Glycine cleavage system protein H, here from Enterobacterales, is a small carrier that shuttles intermediates between the enzymes that break down glycine. The site in question was a patch of aromatic and aliphatic side chains, bordered by charged strand and loop residues.

Target sequence: MKTKVMKFTPYFEWVNHYYQAQYRVGITEFAQQTLGEIVYLELPQPGSLVKKDEPCGFVESRKSVVDILAPLSGVIVAENRSLIMNPKQINQSPYEEGWLFTIETDDTQQWNSLLESEPHLENGRGIQND

Starting design, a helical minibinder of 63 residues: DLVEEMLKLIEEFEKRFREYMSEERLEAILKRFREIVEQGNPKEFFQVFYFQYIQAEAKVKNQ

Folding the sequences together gives this model.
């Protein structure tokens, strides 16, 4: 049986352990619903260094523009080029075809520190869910 | 009063984050907040506000 491990940032991003030291990154269902229809994005280019929690790209919807924050420090090894021509794949399939980029890192400590479940708004006040 | 609460939250957002992002980006975020308040959609306001607040807090932490 194959187990899919997905972790999250507090910033509504998901991270999958993809292959060896490579991690695939996207935004969550909550994020794409909140943003609305995505019309443009800029992703970090392959070869770029990114640092955890720092902006490395952005997503633009009809309603807003938000930064993409790197979930892990490392090197970008791939970007999802299909999104250039069809950014609404993010809205339609945020966890699969709507992936954004892949980071390569051997920093297992940062990976282990990611959230095991997505924080999100349930009663209009997500931070008071306790 | 939900409208007064939403307007107060917008003011607090501006005060807390004005030195952590460009004036241009901040104004775009505040404009969107105000538009949702004018549309009378408090559920959308709190969702968008929470989303933006969490994103903005990362800028404070990064120093």
């Amino acid at each position: 049986m194959k187990t899919k491990v997905m972790k999250f940032t507090p910033y509504f991003e998901w991270v999958n352990h993809y292959y060896q030291a490579q991690y695939r990154v996207g935004i969550t269902e909550f994020a794409q619903q909140t943003l609305g229809e995505i019309v443009y994005l800029e992703l970090p280019q392959p070869g770029s260094l990114v640092k955890k929690d720092e902006p490395c790209g952005f997503v633009e919807s009809r309603k807003s523009v938000v930064d993409i924050l790197a979930p892990l420090s490392g090197v970008i090894v791939a970007e999802n080029r299909s999104l250039i021509m069809n950014p609404k794949q993010i809205n339609q399939s945020p966890y699969e075809e709507g992936w954004l980029f892949t980071i390569e890192t051997d920093d297992t400590q940062q990976w282990n520190s990611l959230l095991e479940s997505e924080p999100h708004l349930e009663n209009g006040r997500g931070i008071q869910n306790d | 009063d939900l409208v007064e609460e939403m307007l107060k939250l917008i003011e607090e957002f501006e005060k807390r984050f004005r030195e952590y992002m460009s004036e241009e980006r901040l104004e775009a975020i505040l404009k969107r907040f105000r538009e949702i308040v004018e549309q009378g959609n408090p559920k959308e306001f709190f969702q968008v506000f929470y989303f933006q607040y969490i994103q903005a807090e990362a800028k404070v932490k990064n120093q």

All structures and outcomes described here were predicted by computer, not measured.

The binder's third helix initially laid Tyr50, Phe51 and Ile54 around the target's Phe12, while its second helix reached the charged border. Each round mutated the template, meaning the best design so far. Mutated residues always belong to the binder, and the residues they touch to the target.

## Round 1: Val48Lys/Lys59Gln

In helix 3, Val48 grazed the target's Thr34, and Lys59 formed a salt bridge with Asp67. With Val48Lys/Lys59Gln, predicted binding dropped. No reliable bound structure emerged, but a charge beside the hydrophobic patch and the lost bridge were both plausible costs.

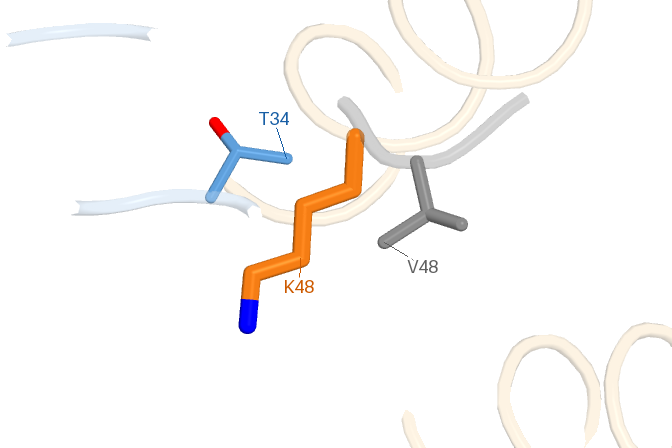
Val48Lys beside target Thr34, with the old side chain gray, the new one orange and the target's residues blue. Throughout, dashed lines are the polar contacts of just the one model drawn; the text goes by what most predictions agree on, which may be fewer bonds.

## Round 2: Glu44Ile/Val48His

Glu44, a turn before Val48 and its light touch on Thr34, had no stable partner. The modelled effect of Glu44Ile/Val48His on binding was negative. The binder could not be placed with confidence, though both rounds hinted that position 48 disfavored polar side chains.

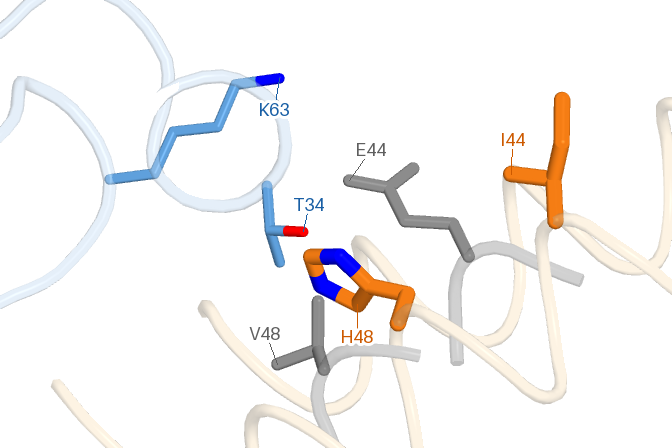
Val48His and Glu44Ile with target Thr34 and Lys63.

## Round 3: Phe51Gly/Lys59Glu

Phe51 nestled among the target's Phe12, Phe30, Ala31, Thr34, Leu35 and Val66, while Lys59 paired with Asp67. When Phe51Gly/Lys59Glu was applied, binding was predicted to weaken sharply. The geometry was uncertain, but glycine probably emptied the pocket, and glutamate may have repelled Asp67.

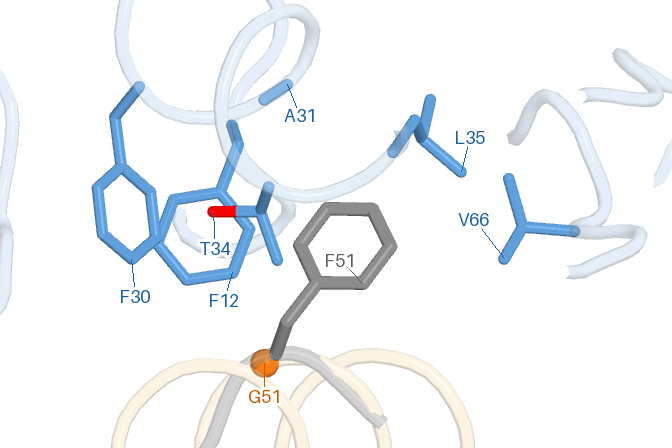
Phe51Gly, overlaid on the template's pose, among target Phe12, Phe30, Thr34 and Val66.

## Round 4: Lys61Arg/Asn62Ser

At the end of helix 3, Lys61 brushed Tyr11 and Asn62 hydrogen-bonded to the backbone of Asp53. Against the template, Lys61Arg/Asn62Ser was computed to be about equivalent and was not kept. Arg61 still brushed Tyr11 and Ser62 lost the bond, suggesting that this end contributed little.

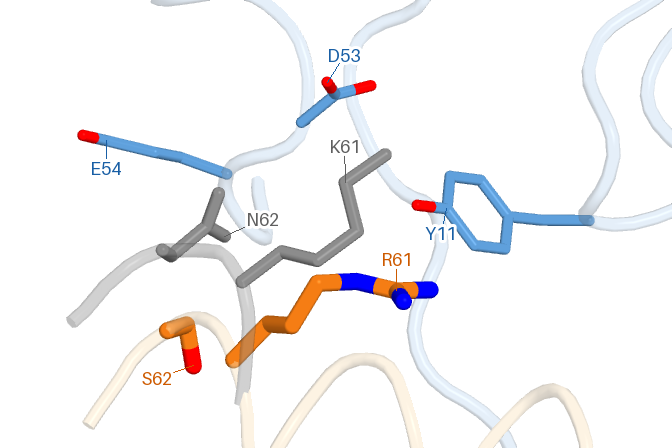
Asn62Ser and Lys61Arg with target Tyr11, Asp53 and Glu54.

## Round 5: Glu5Asp/Arg25His

Glu5 in helix 1 made no lasting contact, while Arg25 in helix 2 formed a salt bridge with Asp67. Glu5Asp/Arg25His spared predicted affinity. Asp5 stayed unengaged, and His25 hydrogen-bonded to the backbone of Val65, perhaps offsetting the lost bridge.

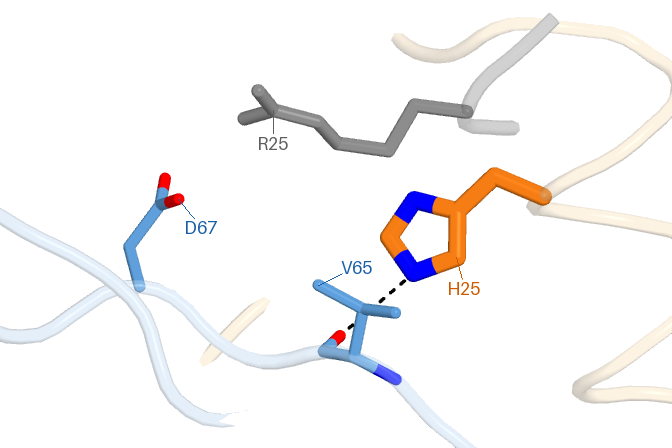
Arg25His with target Val65 and Asp67.

## Round 6: Phe51Ile/Asn62Ser

Phe51 filled the hydrophobic pocket and Asn62 held the backbone of Asp53. With Phe51Ile/Asn62Ser, modelled binding held steady. Ile51 kept Phe12, Phe30, Thr34 and Val66, Ser62 skimmed Asp53, and the binder's Arg32 gained a salt bridge with Glu60. The pocket apparently did not require an aromatic ring.

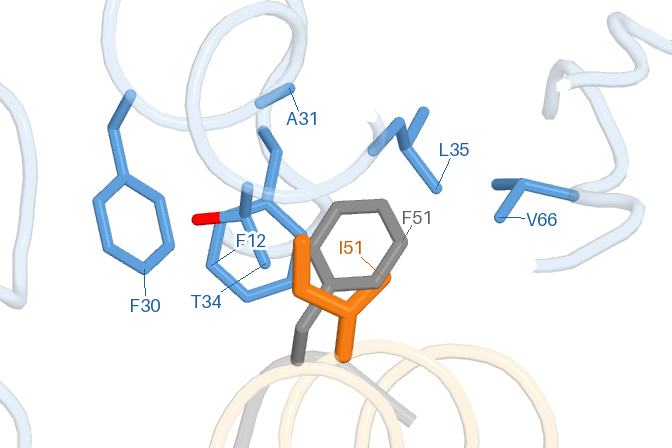
Phe51Ile among target Phe12, Phe30, Ala31, Thr34, Leu35 and Val66.

## Round 7: Arg25His/Lys61Asp

Arg25 paired with Asp67, and Lys61 just reached Tyr11. The predicted effect of Arg25His/Lys61Asp was neutral. His25 only grazed Val65 and Asp67, and Asp61 disengaged, but a new hydrogen bond from the binder's Gln52 to Ser64 may have compensated.

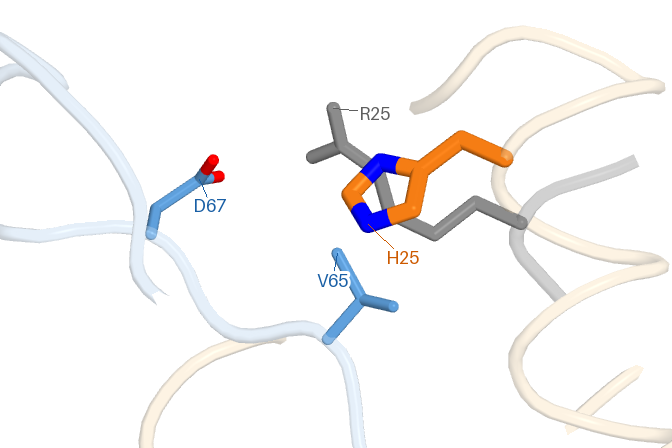
Arg25His beside target Val65 and Asp67.

## Round 8: Arg25His/Phe51Arg

Arg25 bridged to Asp67 at the border, while Phe51 occupied the central pocket. When Arg25His/Phe51Arg was applied, binding was expected to weaken greatly. No trustworthy complex resulted. Since His25 had been tolerated twice, the likelier cause was a charge among hydrophobic side chains.

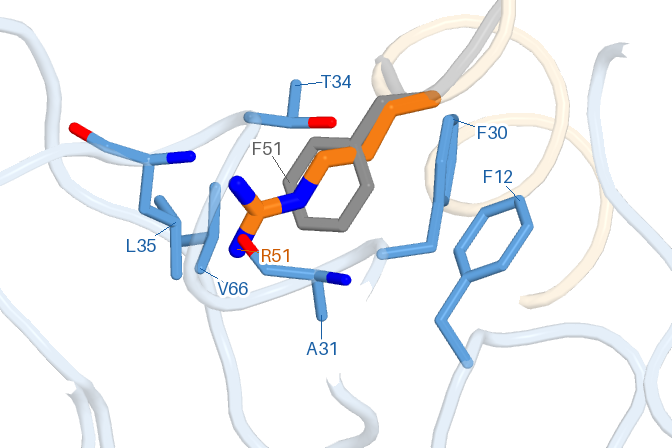
Phe51Arg, overlaid on the template's pose, among target Phe12, Phe30, Leu35 and Val66.

## Round 9: Arg25Ile/Asn62Glu

Arg25 and Asn62 made polar links to Asp67 and Asp53, respectively. Compared with the template, Arg25Ile/Asn62Glu was predicted to be weaker. Its placement was unresolved, but isoleucine could offer no polar bond, and glutamate may have been repelled by the target's Asp53 and Glu54.

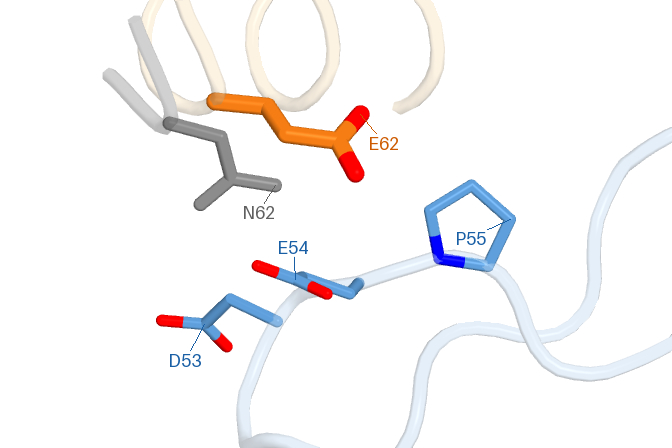
Asn62Glu with target Asp53, Glu54 and Pro55.

## Round 10: Phe51Ile/Ile54Arg

A turn beyond Phe51 and its pocket, Ile54 rested on Tyr11 and Phe12. Phe51Ile/Ile54Arg left computed affinity about the same. Ile51 sat as in round 6, while Arg54 kept Phe12 and hydrogen-bonded to the backbone of Pro10, which may have made its charge tolerable.

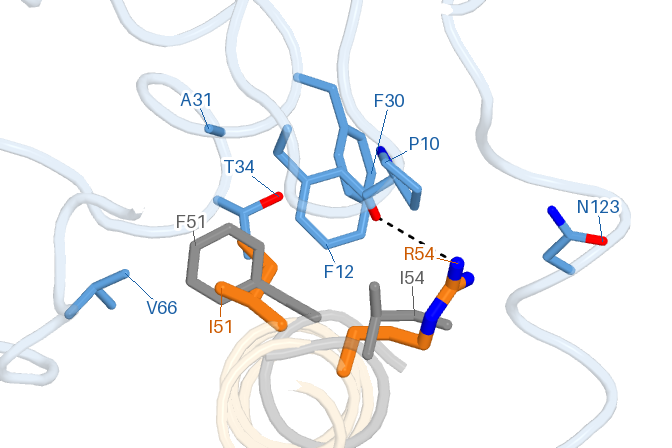
Phe51Ile and Ile54Arg with target Pro10, Phe12, Phe30 and Val66.

## Round 11: Arg25His/Gln47Ile

The template was still the starting design, with Arg25 paired to Asp67 and Gln47, in helix 3, against Leu121. With Arg25His/Gln47Ile, predicted binding fell. Earlier tolerance of His25 pointed toward Gln47Ile, but there was no dependable structure to explain why.

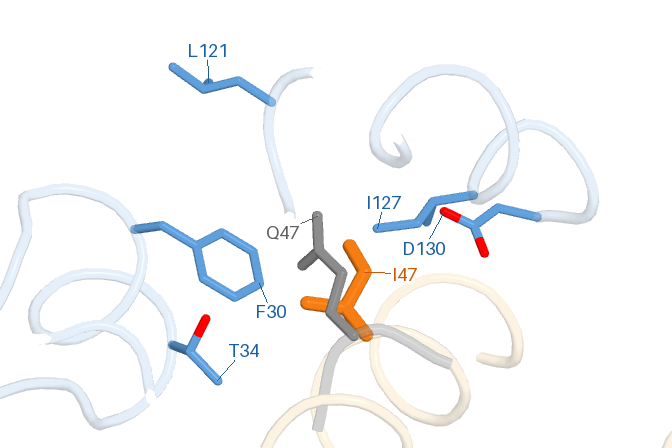
Gln47Ile with target Phe30, Thr34, Leu121 and Ile127.

## Round 12: Val48Ile/Phe51Ile

Val48 scarcely reached Thr34, at the edge of the pocket holding Phe51. The modelled effect of Val48Ile/Phe51Ile was positive, and this became the template.

The binder shifted, with Ile48 against Thr34, Leu35 and Lys63, Ile51 in the pocket, and Glu44 also meeting Lys63. Phe51Ile had been neutral in two other pairings, so the longer hydrophobic reach at 48 probably helped, although it was never tested alone.

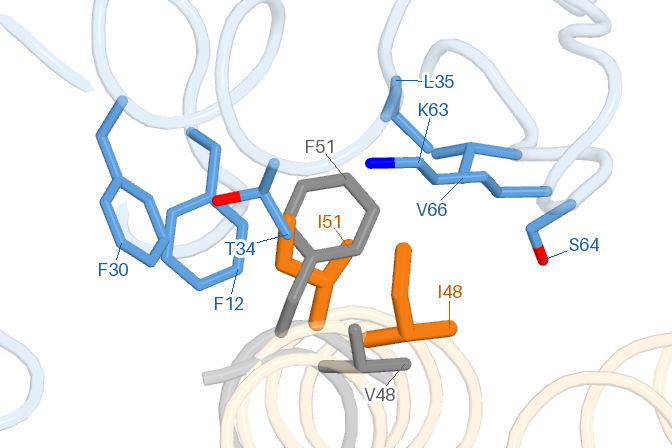
Phe51Ile and Val48Ile with target Phe12, Thr34, Leu35, Lys63 and Val66.

## Round 13: Arg32Lys/Gln55Ile

Arg32 in helix 2 now lay along Arg62 and Lys63, hydrogen-bonding to the backbone of Arg62. Gln55 in helix 3 touched Val66, Asp67 and Leu69, bonding to the backbone of Asp67. When Arg32Lys/Gln55Ile was applied, binding was predicted to strengthen greatly, and both mutations were kept.

Lys32 preserved arginine's contacts and added Ser64, while Ile55 settled against Phe12 and Leu69. A broader hydrophobic face, a better fit to the loop, or both could explain the gain.

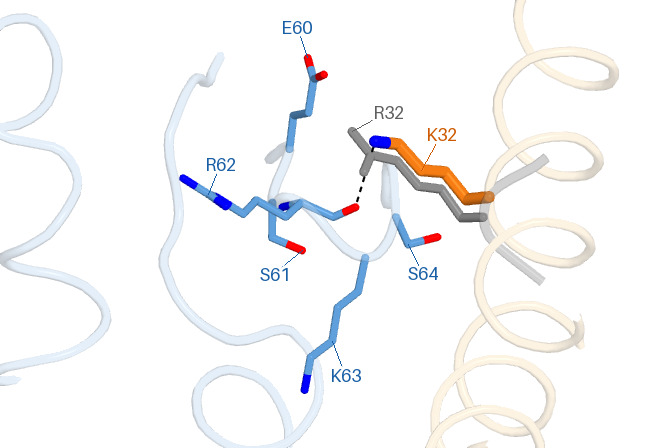
Arg32Lys beside target Glu60, Arg62, Lys63 and Ser64.

## Round 14: Glu44Gln/Lys59Asn

Glu44 and Lys59 formed salt bridges with Lys63 and Asp67, respectively. Against the template, Glu44Gln/Lys59Asn was computed to be weaker. Gln44 still touched Lys63 and Asn59 hydrogen-bonded to Asp67, suggesting that at least one of the charge pairs mattered beyond simple contact.

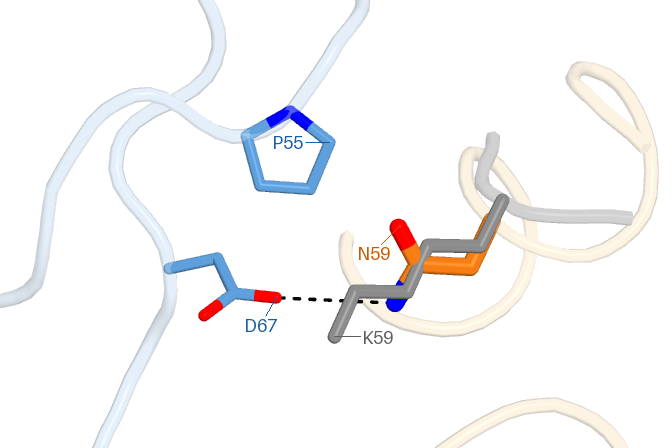
Lys59Asn with target Pro55 and Asp67.

## Round 15: Lys32Arg/Lys59Gly

Lys32 ran along Arg62, Lys63 and Ser64, and Lys59 paired with Asp67. Lys32Arg/Lys59Gly compromised predicted affinity. Arg32 found a salt bridge with Glu60 and a bond to the backbone of Ser61, but Gly59 let go of Asp67. Every variant lacking Lys59 had fared worse, implicating that bridge, though each carried another mutation.

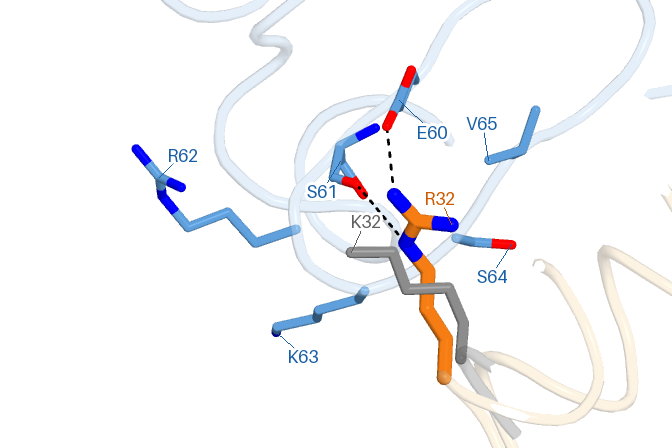
Lys32Arg with target Glu60, Ser61, Lys63 and Ser64.

## Round 16: Ile48Leu/Ile54Leu

Ile48 touched Thr34, Leu35 and Lys63, while Ile54 touched Tyr11, Phe12 and His120. With Ile48Leu/Ile54Leu, modelled binding dropped steeply. Leu48 traded Leu35 for Ser64, Leu54 kept only Phe12, and the binder's Ile55 lost Phe12. These isomers differ only in branching, so shape seemed to matter at one or both positions.

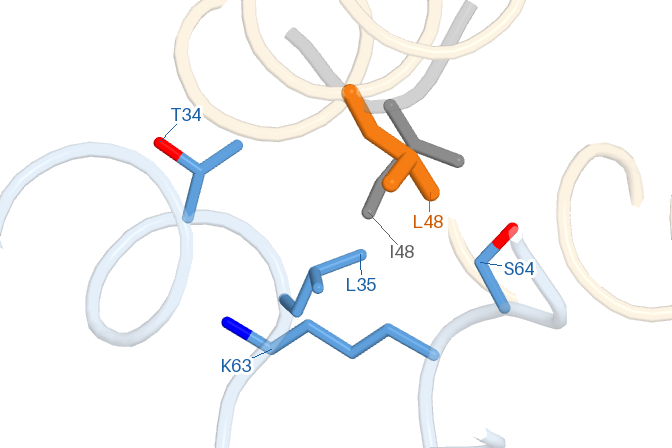
Ile48Leu with target Thr34, Leu35, Lys63 and Ser64.

## Round 17: Ala28Lys/Ile51Leu

Ala28 in helix 2 had no consistent partner, and Ile51 touched Phe12, Phe30 and Thr34. The predicted effect of Ala28Lys/Ile51Leu was positive, and the pair was adopted.

Lys28 formed a salt bridge with Glu60 and lay against Val65, while Leu51 added Ala31 and Val66. The new charge pair and the fuller pocket may each have contributed.

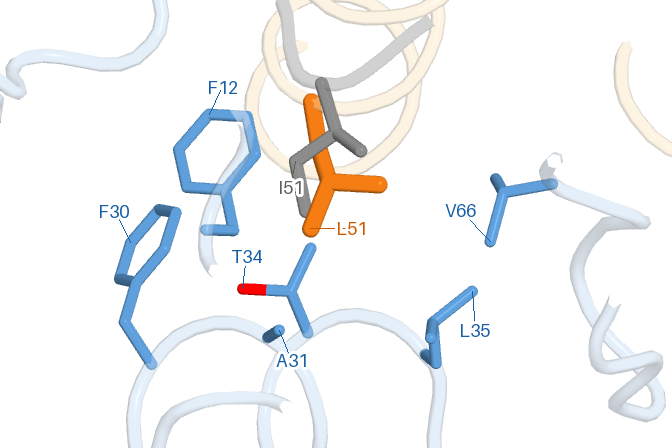
Ile51Leu among target Phe12, Phe30, Ala31, Thr34 and Val66.

## What the target wants

The best design came from round 17 and carried Ala28Lys/Arg32Lys/Val48Ile/Phe51Leu/Gln55Ile relative to the start. It was predicted to bind far better than the starting design, with a confidently modelled interface.

Final sequence: DLVEEMLKLIEEFEKRFREYMSEERLEKILKKFREIVEQGNPKEFFQIFYLQYIIAEAKVKNQ

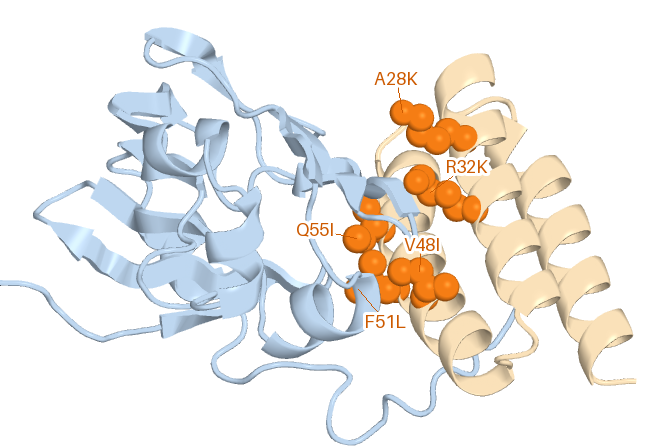
The final complex, with the target pale blue, the binder pale orange and side chains that differ from the start as orange spheres.

The predictions favored a closely fitted hydrophobic face on helix 3. The binder's Leu51 filled the pocket formed by the target's Phe12, Phe30, Ala31, Thr34 and Val66, where phenylalanine and isoleucine also fitted. Its Ile48 reached the target's Leu35, and its Tyr50, Ile54 and Ile55 surrounded the target's Phe12.

Around that face, they favored complementary charges: binder Arg25 and Lys59 for target Asp67, binder Lys28 and Lys32 for target Glu60, and binder Glu44 for target Lys63.

Because mutations came in pairs, individual roles remained inferences. Still, the predictions argued against glycine or arginine at binder position 51, lysine or histidine at 48, leucine at 48 and 54 together, and giving up the lysine at 59.